The binder, a nanobody, covers a patch of its target where a helix with small nonpolar and acidic side chains meets strands and a loop bearing basic ones. The target is a type II toxin-antitoxin system HicA family toxin from Pleosporales.

Target sequence: MKVNKRSYGTLRAMFPNTPEERRKEVDWDVFVAALGEAGFAARSGGGSMVSFKERAGTGTIIFHKPHPTPKIDPIMLQSMGKRMNKWFRWHRGVFAVVEKGDLD

Starting nanobody: QVQLVESGGGSVQAGGSLRLSCAASGQISDFQQLGWFRQAPGKEREGVAALDLFLGKTYYADSVKGRFTVSLDNAKNTVYLQMNSLKPEDTALYYCAADEWWTPYLLRPESYAYWGQGTQVTVSA

All structures here are computer models, and all outcomes are predictions drawn from them rather than measurements. Numbering is sequential along each chain, with no antibody scheme. Each candidate is made from and compared with the current lead, initially the starting nanobody.

## Candidate 1

Q: What happens when the binder's CDR3 loop takes W101V, W102R and Y105N?

A: The candidate ranks far worse and has no reliable bound model. Originally, binder W101 lies across target A41, A42, R43, S51 and K53, while binder W102 rests on target V32, A33 and A42. Losing these broad rings probably matters more than losing Y105, which only grazes target E37.

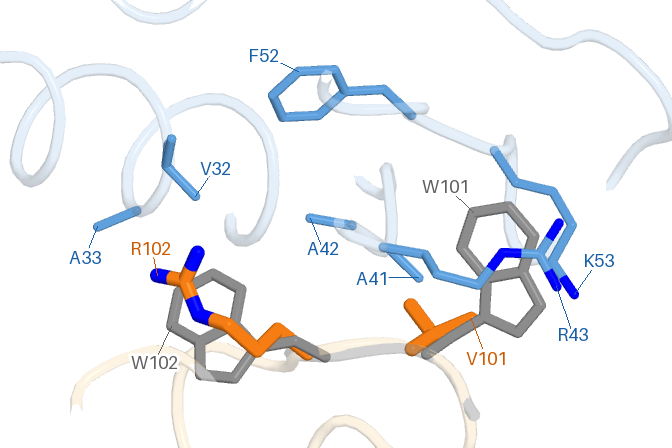
W101V and W102R overlaid on the earlier pose, with old side chains gray, new ones orange and target residues, including V32, A42 and K53, blue. Here and below, any dashes link polar atoms that lie close in one sampled model; a bond that most other predictions lack is treated as absent in the text.

## Candidate 2

Q: How does the binder fare with E100Y, W101Y and P104V?

A: It ranks far worse, with no dependable placement on the target. Tyrosine keeps position 101 aromatic but may cover the strands less well. Its effect cannot be separated from those of replacing E100, near target R43, and P104, against target G36.

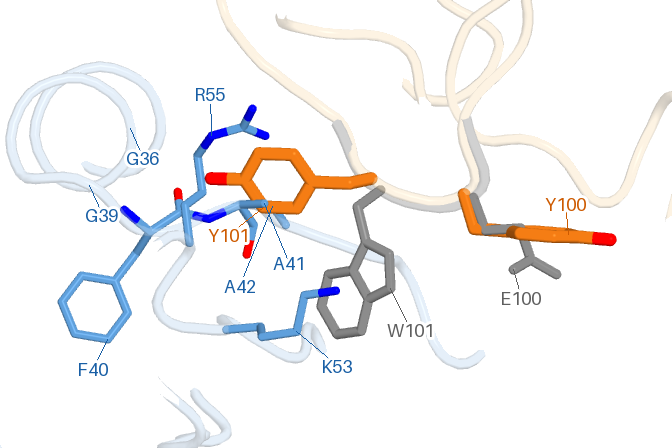
W101Y and E100Y on the earlier pose, with target A41, A42, K53 and R55.

## Candidate 3

Q: What follows from L55T in CDR2 with E100R and Y105L in CDR3?

A: These mutations are expected to reduce affinity greatly. The original residues only brush target D29, R43 and E37, respectively, and the new pose is uncertain, so contacts explain little. Repulsion between binder R100 and target R43 is one possibility.

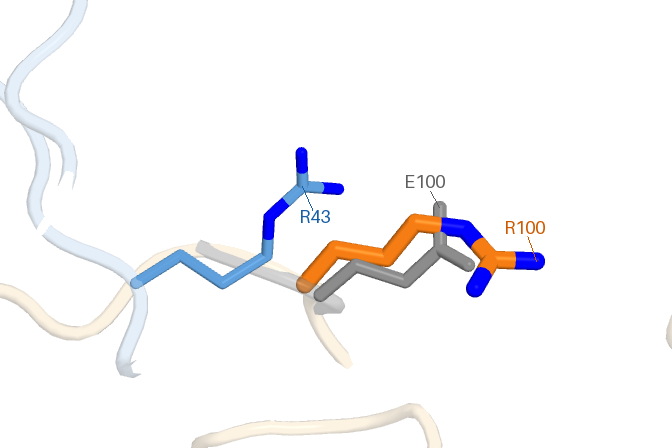
E100R on the earlier pose, with target R43.

## Candidate 4

Q: How do E100D, W102I and E110G, all in CDR3, affect the ranking?

A: It becomes far worse, and no convincing complex emerges. In the current lead, binder W102 lies against the helix and shares a backbone hydrogen bond with target A42, while binder E110 has a backbone hydrogen bond to target R55. Losing the ring is a plausible cause, though flexible glycine or the shorter acid may contribute.

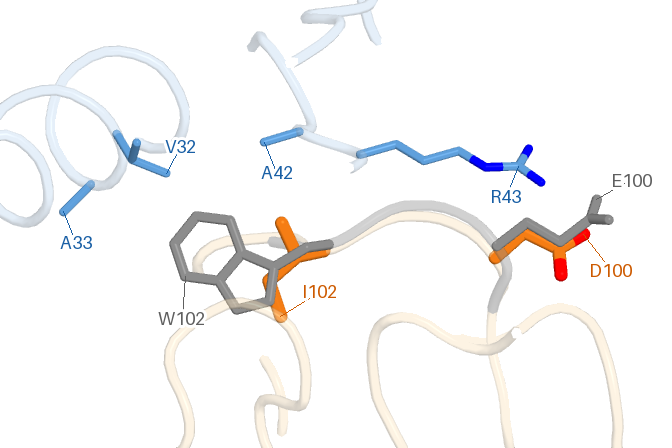
W102I and E100D with target V32, A33, A42 and R43.

## Candidate 5

Q: What does the single CDR2 mutation L55F do?

A: It is expected to enhance affinity, and this candidate becomes the current lead. Leucine hardly reaches target D29, whereas phenylalanine settles against both D29 and V32, suggesting that the larger ring spans the gap to the helix. Binder P104 also gains contact with target E37.

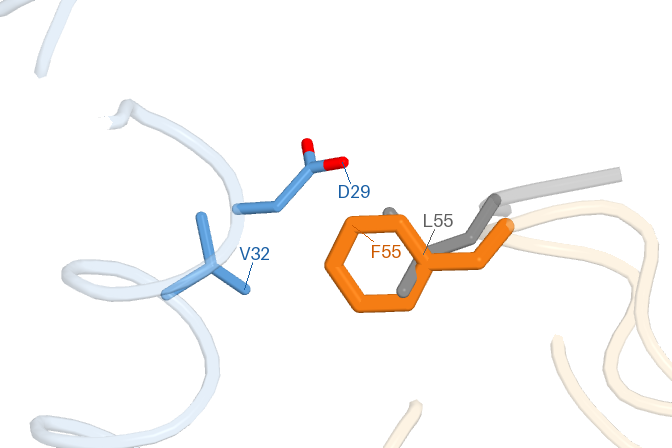
L55F with target D29 and V32.

## Candidate 6

Q: Next door in CDR2, what is the effect of F54E?

A: The design ranks far worse and cannot be placed reliably. Binder F54 covers target V32, A42, R43, S44 and V50. Despite the nearby arginine, much of that surface is nonpolar, so burying a carboxylate there is probably costly.

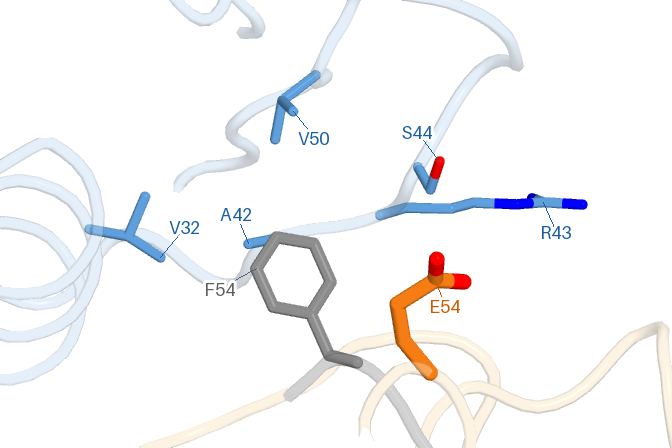
F54E on the earlier pose, with target V32, A42, R43, S44 and V50.

## Candidate 7

Q: How does a binder carrying F55N compare?

A: It ranks worse. Small, polar asparagine keeps no lasting hold on target D29 or V32, which likely explains the drop. Elsewhere, target E37 trades its contact with binder P104 for a hydrogen bond with binder Y105.

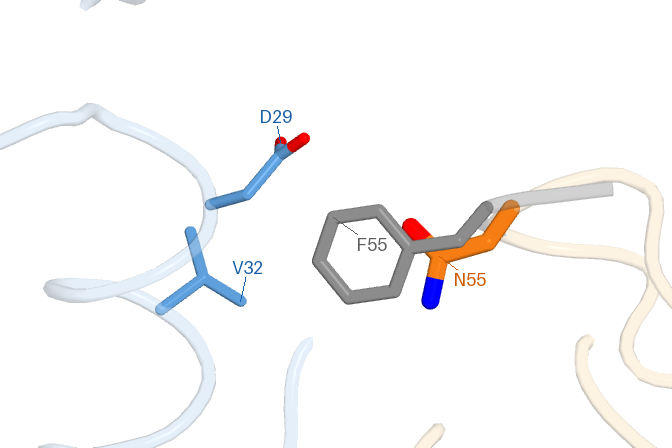
F55N with target D29 and V32.

## Candidate 8

Q: What comes of exchanging aromatic rings in CDR3 with W102F?

A: Affinity is expected to fall sharply. Phenylalanine retains contact with target V32 and A42, including the backbone hydrogen bond to A42, but misses A33. So large a penalty for a modest change suggests that the full size and shape of tryptophan matter here.

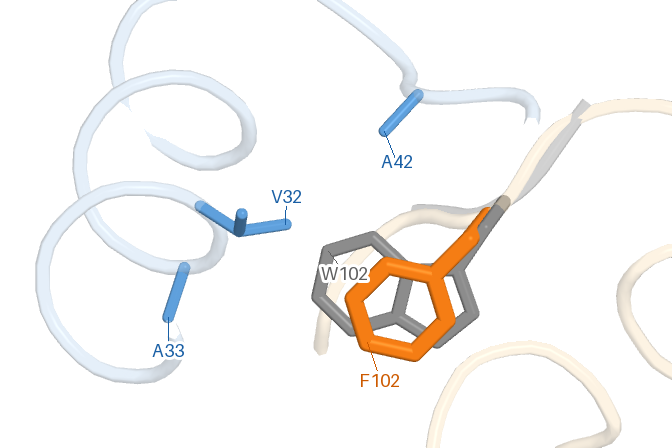
W102F with target V32, A33 and A42.

## Candidate 9

Q: Where does the CDR3 pair W102V and P104K rank?

A: Far worse than the current lead. Valine keeps the backbone bond to target A42 but reaches neither V32 nor A33, and binder F54 loses target R43. The new lysine forms a salt bridge with target E37, apparently too little to offset the missing ring.

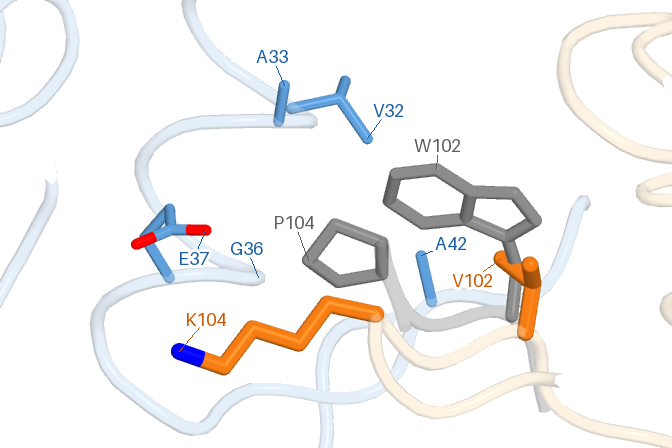
W102V and P104K with target V32, A33, E37 and A42.

## Candidate 10

Q: What is predicted for W101E with R108M in CDR3?

A: A large reduction in predicted affinity, with no trustworthy pose. The mutations remove both the ring lying across the target's strands and the arginine that pairs with target D104. Either loss could be responsible.

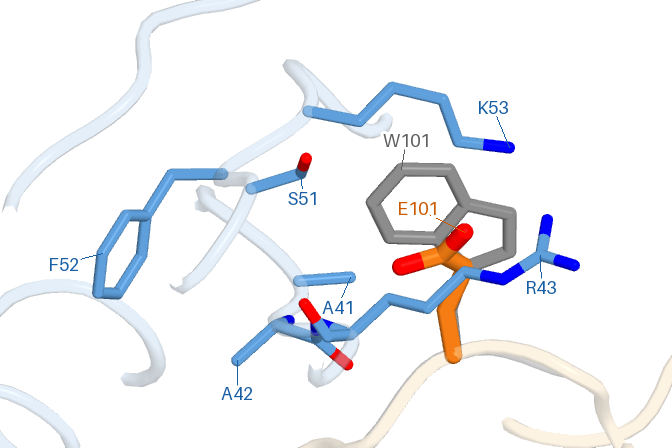
W101E on the earlier pose, with target A41 to R43 and S51 to K53.

## Candidate 11

Q: What if K57R in CDR2 accompanies P104V in CDR3?

A: The ranking is essentially unchanged, so neither is kept. Arginine makes a salt bridge to target D29, where lysine had no stable partner. Valine touches target A33 and G36 instead of G36 and E37, while binder W102 loses A33. The gains and losses may cancel.

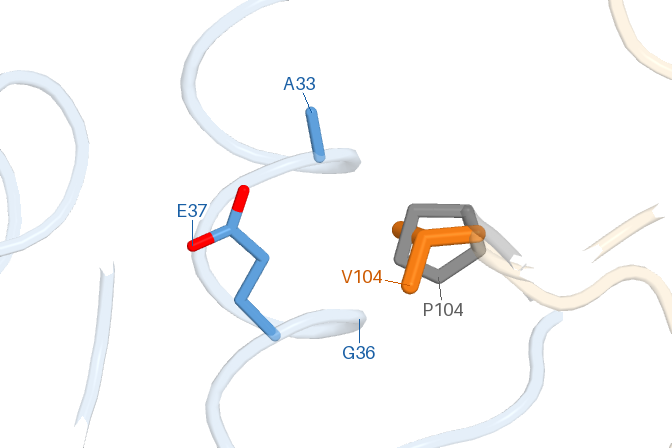
P104V with target A33, G36 and E37.

## Candidate 12

Q: How does the binder respond to F54L, K57R and Y105R?

A: It ranks better, and all three mutations enter the current lead. Binder R57 lies against target D29 and forms a salt bridge with it, while binder R105 makes another with target E37, which tyrosine simply rested against. Binder P104 gains target A33. Leucine at 54 keeps only target S44 from the ring's broad footprint, so matching the helix's acids seems the likelier benefit, although no mutation is tested alone.

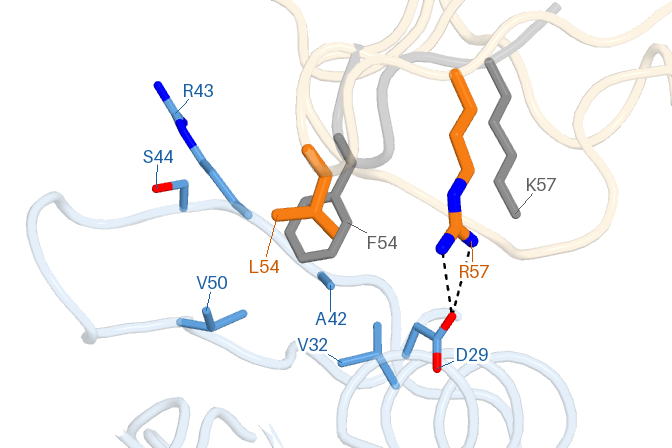
F54L and K57R with target D29, V32, S44 and V50.

## Candidate 13

Q: In this setting, what does the CDR2 reversion F55L do?

A: The candidate ranks about level, and F55 stays. Leucine now reaches target D29 and V32 as phenylalanine does, though binder P104 loses target A33. The ring's earlier advantage apparently depends on the surrounding residues.

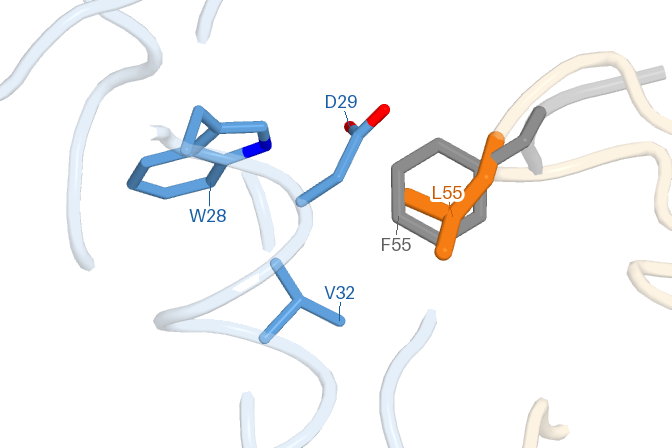
F55L with target W28, D29 and V32.

## Candidate 14

Q: What results from combining binder mutations F55D, W102Y and S111D?

A: A far worse rank, with the binding geometry unresolved. Aspartate at 55 would face the like charge of target D29, and tyrosine at 102 may share phenylalanine's shortcomings there. Binder S111 only skims target R55, making it a weaker suspect.

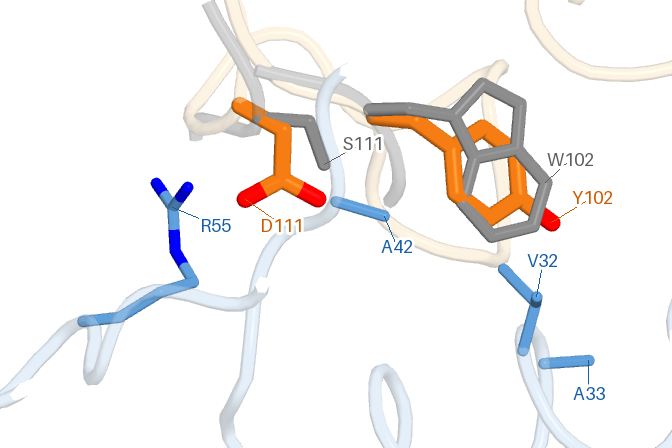
W102Y and S111D with target V32, A33, A42 and R55.

## Candidate 15

Q: How do R57K, E100Y and W101D change the binder's prospects?

A: Together they are expected to reduce affinity severely, and the model finds no secure placement. The arginine paired with target D29 is gone, and a small acid replaces the ring on the strands. Every candidate that replaces W101 fares badly, though always with other mutations present.

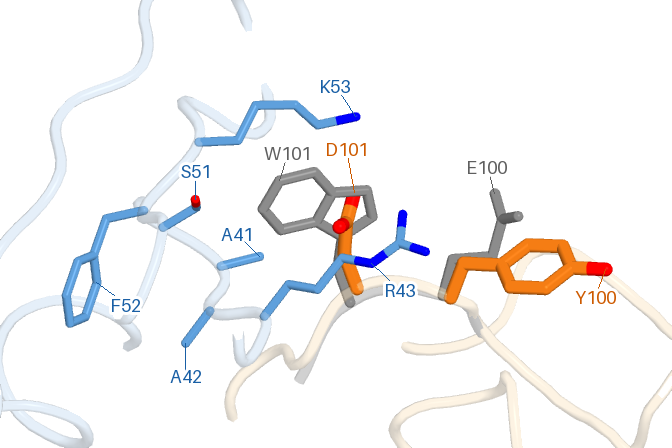
W101D and E100Y on the earlier pose, with target A41 to R43 and S51 to K53.

## Candidate 16

Q: What about F55Q in CDR2 with T103V in CDR3?

A: Predicted affinity holds roughly steady, and the current lead is retained. Glutamine keeps target D29 but gives up V32, and valine meets target A41 and R55 just as threonine does. Binder P104 loses target A33. In this background, contact between binder position 55 and target V32 appears dispensable.

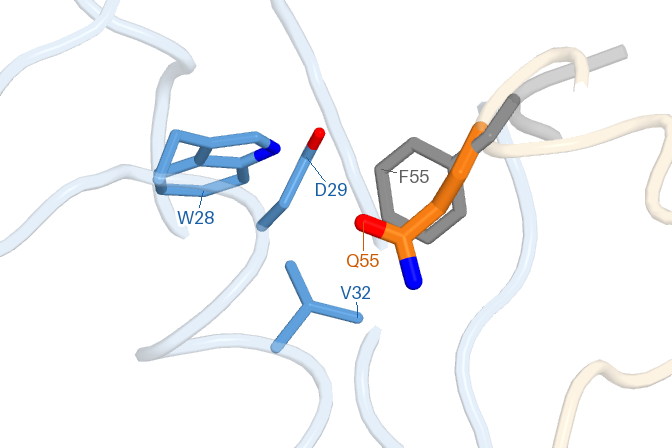
F55Q with target W28, D29 and V32.

## Candidate 17

Q: How do the adjacent CDR3 mutations T103H and P104V perform?

A: The pair ranks better and is carried into the current lead. Histidine keeps target A41 and R55, while valine keeps target A33 and G36 but loses E37. These contacts do not explain the gain. Histidine may fit its partners more closely, but neither mutation can be credited separately.

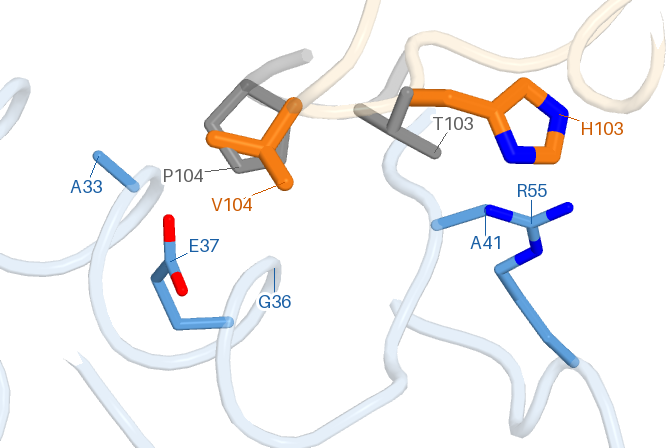
P104V and T103H with target A33, G36, E37, A41 and R55.

## Candidate 18

Q: What is the effect of Q32L in CDR1 plus E110D in CDR3?

A: They are expected to reduce affinity. Leucine still leans on target R43 but cannot make glutamine's hydrogen bond to the backbone of target S44. That loss seems to outweigh a new salt bridge and backbone hydrogen bond between binder D110 and target R55, where E110 has no consistent contact in the current lead.

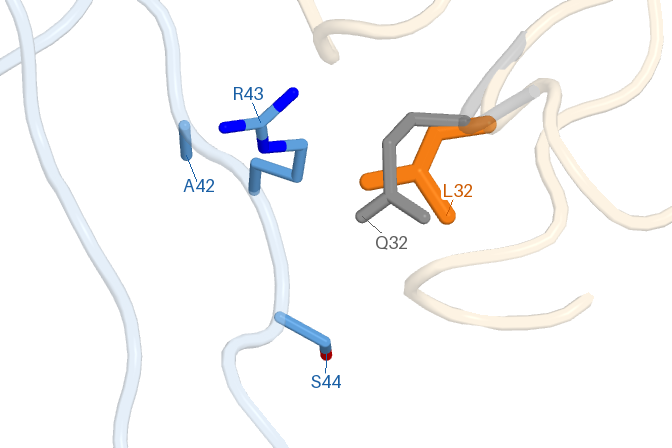
Q32L with target A42, R43 and S44.

## Candidate 19

Q: Where do L54P, F55N and E110D leave the binder?

A: It ranks far worse. Asparagine again lets go of target D29 and V32, and binder R57 no longer lies closely against D29. Binder P54 and D110 only graze target S44 and R55, respectively. Proline's rigid backbone may compound the loss by distorting CDR2.

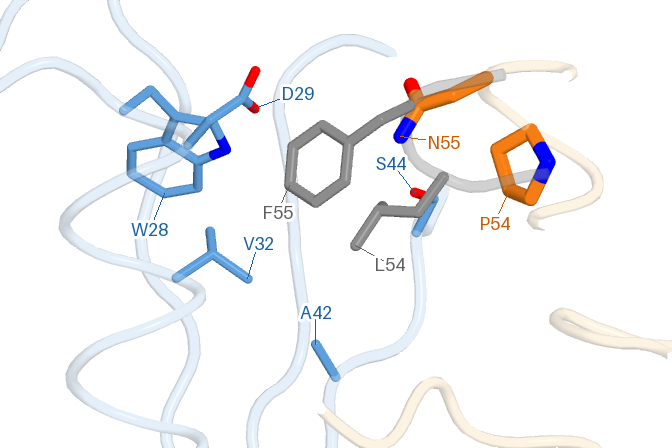
F55N and L54P with target D29, V32, A42 and S44.

## The resulting design

Candidate 17 is the best overall and ranks far better than the start, with a confidently modelled interface. It carries F54L, L55F, K57R, T103H, P104V and Y105R.

Final sequence: QVQLVESGGGSVQAGGSLRLSCAASGQISDFQQLGWFRQAPGKEREGVAALDLLFGRTYYADSVKGRFTVSLDNAKNTVYLQMNSLKPEDTALYYCAADEWWHVRLLRPESYAYWGQGTQVTVSA

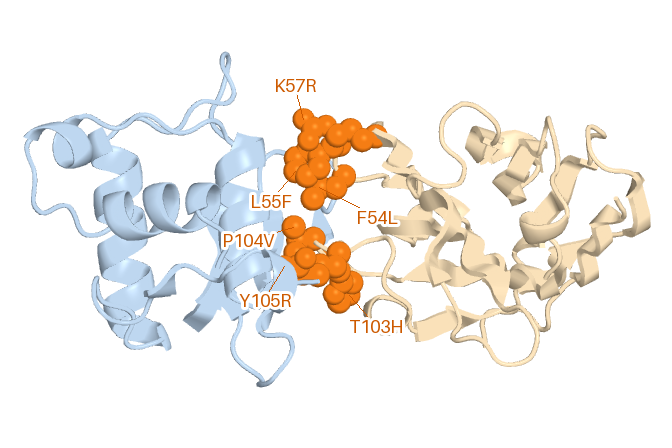
The final complex, with the target pale blue, the binder pale orange and side chains that differ from the start as orange spheres.

## What this target wants

The predictions favor a CDR3 core of two tryptophans: W101 across the target's strands, and W102 against target V32 and A33 with its backbone bonded to A42. The evidence is most direct for W102, where even phenylalanine ranks far worse.

Around that core, they favor arginines at binder positions 57 and 105, facing target D29 and E37, and glutamine at 32 to hydrogen-bond with the backbone of target S44. Phenylalanine suits binder position 55, although leucine and glutamine appear tolerated in a later background. Histidine at 103 and valine at 104 are favored as a pair.

The predictions argue against replacing either tryptophan, placing glutamate at binder position 54, or shrinking position 55 to asparagine. They also discourage giving up ring contacts or the Q32 hydrogen bond in exchange for a salt bridge elsewhere.